The target is the crossover junction endodeoxyribonuclease RuvC from Gloeobacter violaceus.

Target sequence: MCGMRILGLDPGVAILGYGVLDFFDSAPPVVCDYGIVQTSAKTAFEARLAAIYEDINSLFSAHKPDLVAIEKLFFYKMGNTISVAQARGVVLLCAAQHGVPYVEFSPPQVKLALTGDGRADKRAIQEAVQRELGLITMPKPDDAADALAIALTGWFHHLPPAAREAVPAYSVG

Starting minibinder sequence: MERIEVEPARLRSGEIIRIIVLAPRAGELIYGRAVLKDSDGRQINVASRPILWRAANQLFDASKSLEEVAREVADRVVRALRAEE

All structures and binding effects described here are computed predictions that only experiments could confirm.

## Round 1: positions 26, 43 and 53

With A26→S, Q43→L and W53→F, the binder ranks far worse than the starting design. Originally, its strand residue A26 grazes the target, loop residue Q43 hydrogen-bonds to target L114 and R131, and helix residue W53 rests against the target's S26–P28 loop. The variant has no reliable predicted placement, so the loss cannot be traced to one edit. The starting sequence remains the working design.

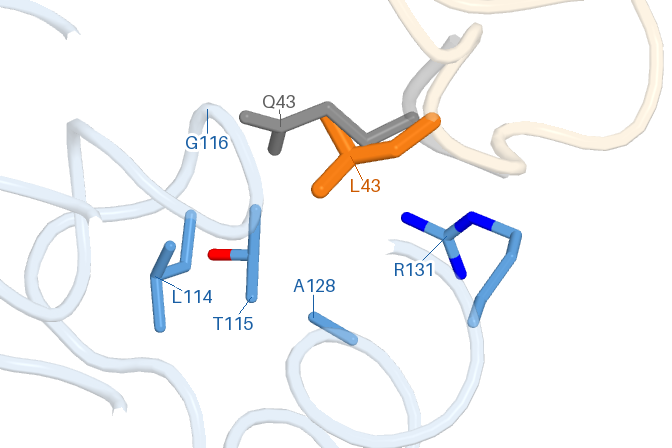
Q43→L near target L114, A128 and R131, with the old binder overlaid on the new pose (old side chain gray, new orange, target residues blue). Throughout, dashed lines are the polar contacts of just the one model drawn; some don't hold up in repeat predictions, and the text doesn't count them.

## Round 2: position 53

W53→S alone is predicted to bind far more weakly and is discarded. Tryptophan covers target S26, A27 and P28, whereas serine makes no lasting contact and the binder shifts. The broad ring probably helps anchor this edge of the interface.

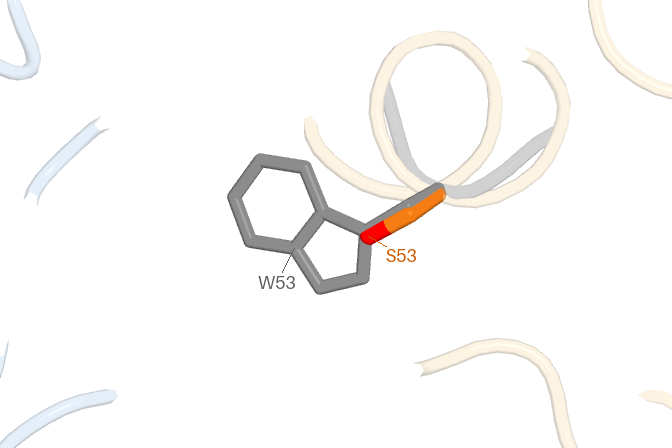
W53→S with the old binder overlaid on the new pose and no target residue near enough to draw.

## Round 3: positions 26, 33 and 43

Combining A26→S, R33→N and Q43→V ranks far worse, leaving the working design unchanged. From its strand, binder R33 forms a salt bridge with target E132, hydrogen-bonds to the A113 backbone and lies against F156. Short, neutral asparagine is unlikely to do all this, but the variant's placement is uncertain and the other edits may contribute.

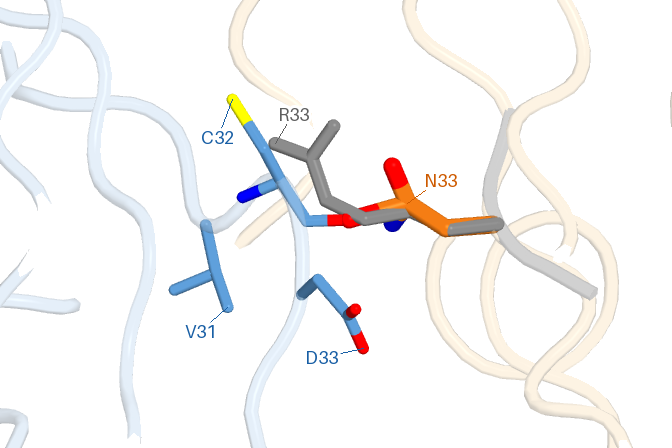
R33→N with target V31, C32 and D33, the old binder overlaid on the new pose.

## Round 4: position 54

R54→E leaves predicted binding about the same and is not kept. On the binder's helix, arginine only brushes target S26, and glutamate finds no stable partner. Unlike its neighbor W53, this residue seems peripheral enough to tolerate even a charge reversal.

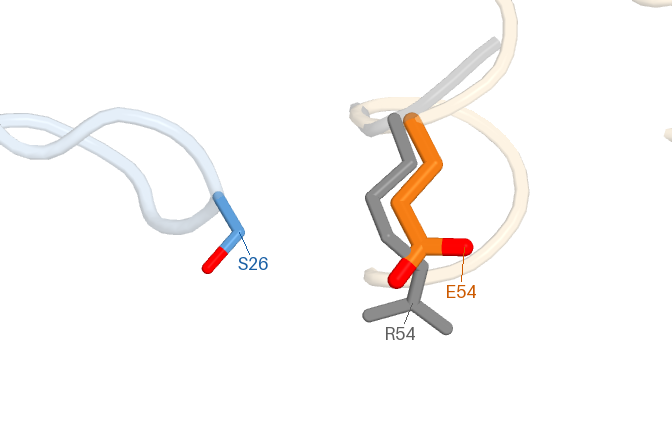
R54→E beside target S26.

## Round 5: position 53

The edit W53→Y probably ranks worse, so tryptophan stays. Tyrosine still touches target S26, A27 and P28 and adds a hydrogen bond to the A27 backbone. The contacts do not explain a loss, though the larger tryptophan ring may cover this loop better.

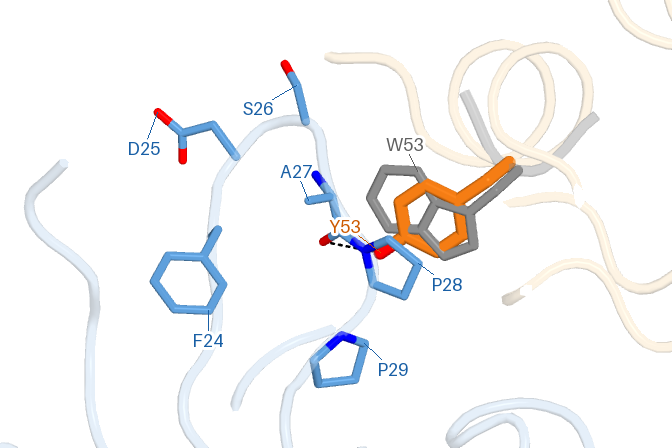
W53→Y beside the target loop from F24 to P29.

## Round 6: positions 3, 33 and 43

Together, R3→T, R33→Y and Q43→L give a binder predicted to bind far worse, and none is retained. No dependable complex emerges. The replaced side chains hydrogen-bond to the target backbone at G116, A113 and L114, respectively, so disrupting these bonds and the salt bridge to target E132 is a plausible cause.

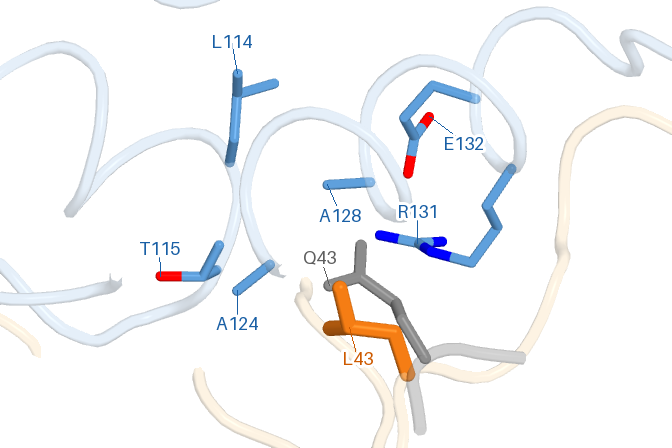
Q43→L among target L114, T115, A128 and R131.

## Round 7: position 47

A47→R ranks slightly better and enters the working design. Alanine in this binder loop scarcely reaches the target. Arginine extends along target P28, L133 and G134 and hydrogen-bonds to the backbones of P29 and E132, whose carbonyls suit its donor groups. Binder Q43 meanwhile loses contact with target A128, which may limit the gain.

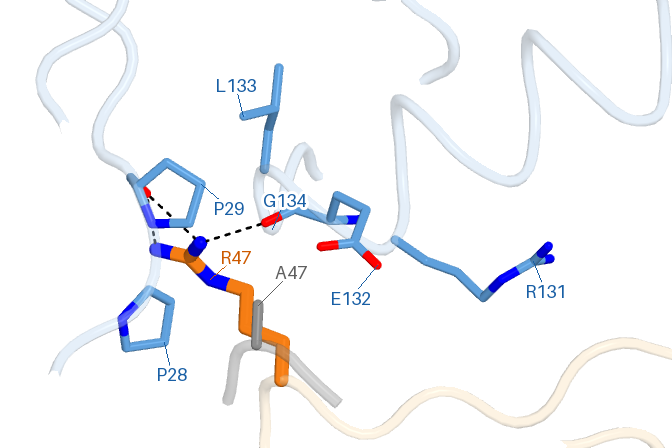
A47→R with target P28, P29 and R131 through G134.

## Round 8: position 22

With L22→H, the design is predicted to bind more weakly, so leucine remains. Leucine projects from a binder strand onto target L112, A113 and G116. Histidine keeps A113 and hydrogen-bonds to target H157, but gives up the other contacts, and binder M1 loses its hold on target L112, A113 and H157. The new polar bond apparently cannot repay the lost nonpolar packing.

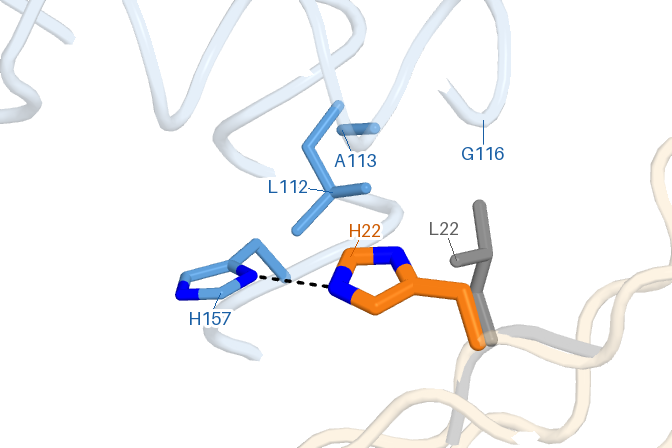
L22→H with target L112, A113, G116 and H157.

## Round 9: position 47

R47→G is predicted to bind slightly more tightly and is carried forward. The arginine contacts vanish, but binder G47 and V46 now make backbone-to-backbone hydrogen bonds with target R131, and binder Q43 regains target A128. Glycine's flexibility may let the main chain approach more closely. Arginine and glycine thus appear to improve on alanine by different routes.

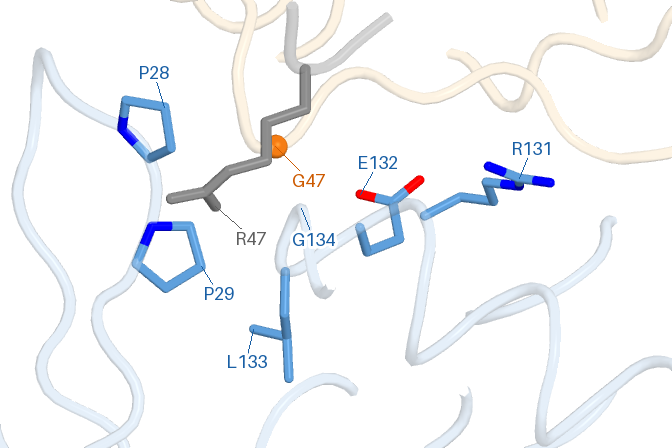
R47→G with target P28, P29 and R131 through G134.

## Round 10: positions 24, 31 and 47

The combination of P24→V, Y31→F and G47→R ranks better and becomes the working design. On the binder's strands, V24 keeps proline's contact with target H157 but not F156. Binder F31 loses tyrosine's hydrogen bond and contact with target W155, and sits against the nonpolar F156 and L159. Binder R47 recovers its earlier contacts.

Since arginine alone ranks slightly below glycine, the strand edits plausibly supply the gain, and valine generally suits a strand better than proline. Neither is tested separately, however, and the three edits may cooperate.

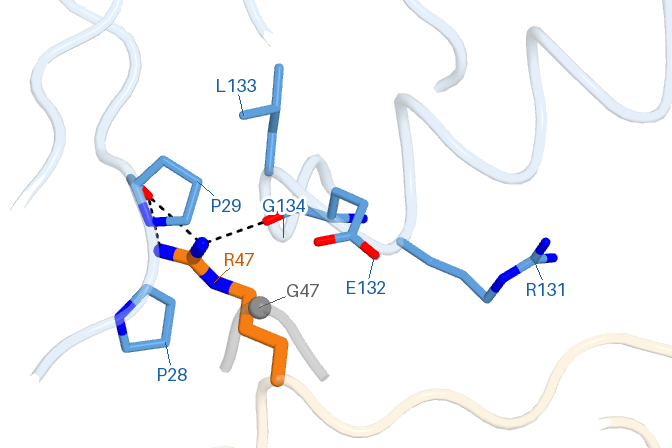
G47→R with target P28, P29 and R131 through G134.

## Round 11: positions 44, 51 and 59

After I44→V, I51→E and L59→Y, the binder is predicted to bind better, and all three edits are kept. Positions 44 and 51 make no persistent target contact before or after. At strand position 59, leucine only skims target L159, whereas tyrosine lies against H158 and hydrogen-bonds to both H158 and D25. Its ring and hydroxyl make it the likeliest contributor, although its effect is not isolated.

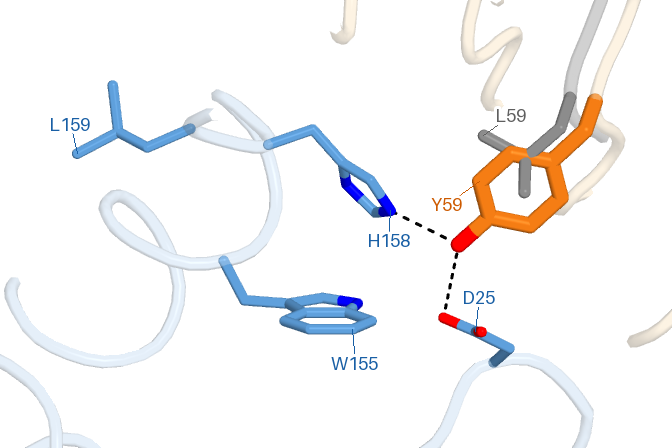
L59→Y with target D25, W155, H158 and L159.

## Round 12: position 24

V24→R ranks worse than the working design and is dropped. Valine touches only target H157, while arginine spans F156 through H158 and hydrogen-bonds to the backbones of F156 and H158. These added contacts do not account for the result. One possibility is that desolvating and immobilizing a long, charged side chain costs more than they return.

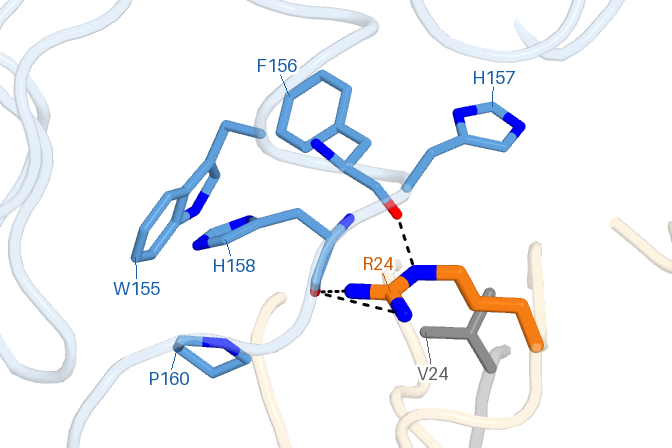
V24→R with target W155 through H158 and P160.

## Round 13: position 1

The M1→V variant is predicted to bind more weakly, so methionine stays. At the binder's N-terminus, methionine reaches target L112, A113, F156 and H157, while valine retains only L112 and H157. Binder R33 also loses its hydrogen bond to target A113. Despite new contacts elsewhere with target W155, a short, branched side chain seems to serve less well than a long, flexible one.

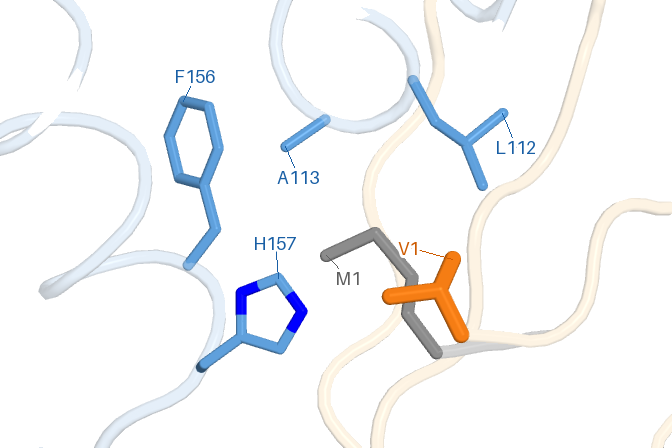
M1→V with target L112, A113, F156 and H157.

## Round 14: positions 24, 33 and 53

A design carrying V24→H, R33→F and W53→I ranks far worse and is set aside. It cannot be placed on the target with confidence. Phenylalanine cannot form the salt bridge to target E132, and isoleucine has no ring to lay over the target's S26–P28 loop. Either change could matter, as could the histidine.

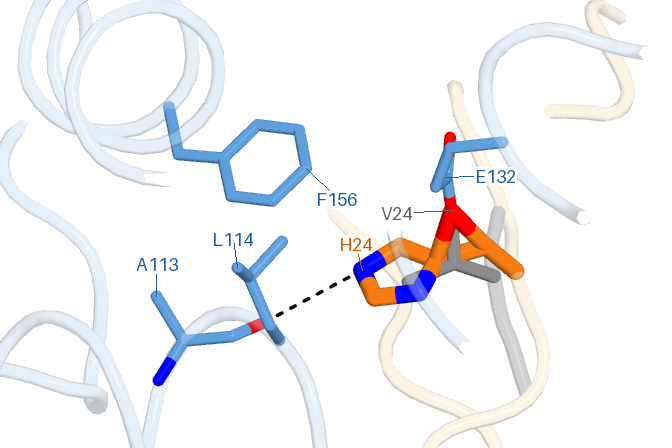
V24→H with target A113, L114, E132 and F156, the old binder overlaid on the new pose.

## The resulting design

The best design is the one from round 11, carrying P24→V, Y31→F, I44→V, A47→R, I51→E and L59→Y. It ranks far better than the start, and its interface is predicted with confidence.

Final sequence: MERIEVEPARLRSGEIIRIIVLAVRAGELIFGRAVLKDSDGRQVNVRSRPELWRAANQYFDASKSLEEVAREVADRVVRALRAEE

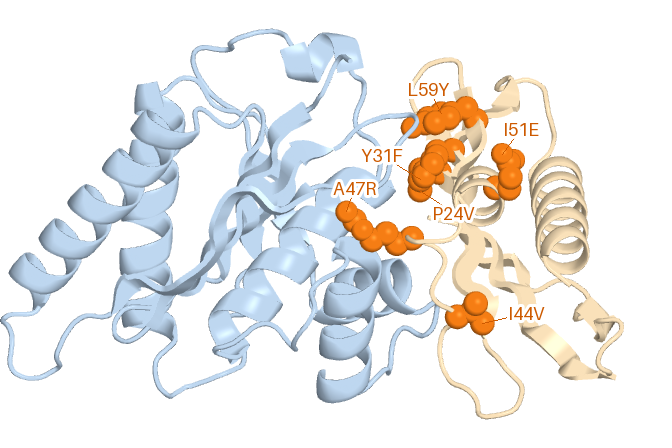
The whole final complex, with the target pale blue, the binder pale orange and side chains that differ from the start as orange spheres.

## What RuvC wants from a binder

The predictions favor nonpolar side chains against target L112, A113, F156 and H157. Single edits support methionine at binder position 1 and leucine at 22, with V24 and F31 completing the patch. Tryptophan is preferred at position 53, over the target's S26–P28 loop.

The favored designs also keep binder R3, R33 and Q43 hydrogen-bonded to the target backbone, with R33 paired to target E132, although these positions are tested only in combinations. Binder Y59 probably helps by reaching target D25 and H158. Position 47 can engage the target through either an arginine side chain or a glycine backbone.

The predictions disfavor serine at binder position 53, valine at 1, histidine at 22 and arginine at 24, as well as every tested combination that replaces R33 or Q43. An extra hydrogen bond alone is a poor reason to accept an edit, especially when it disturbs existing nonpolar packing.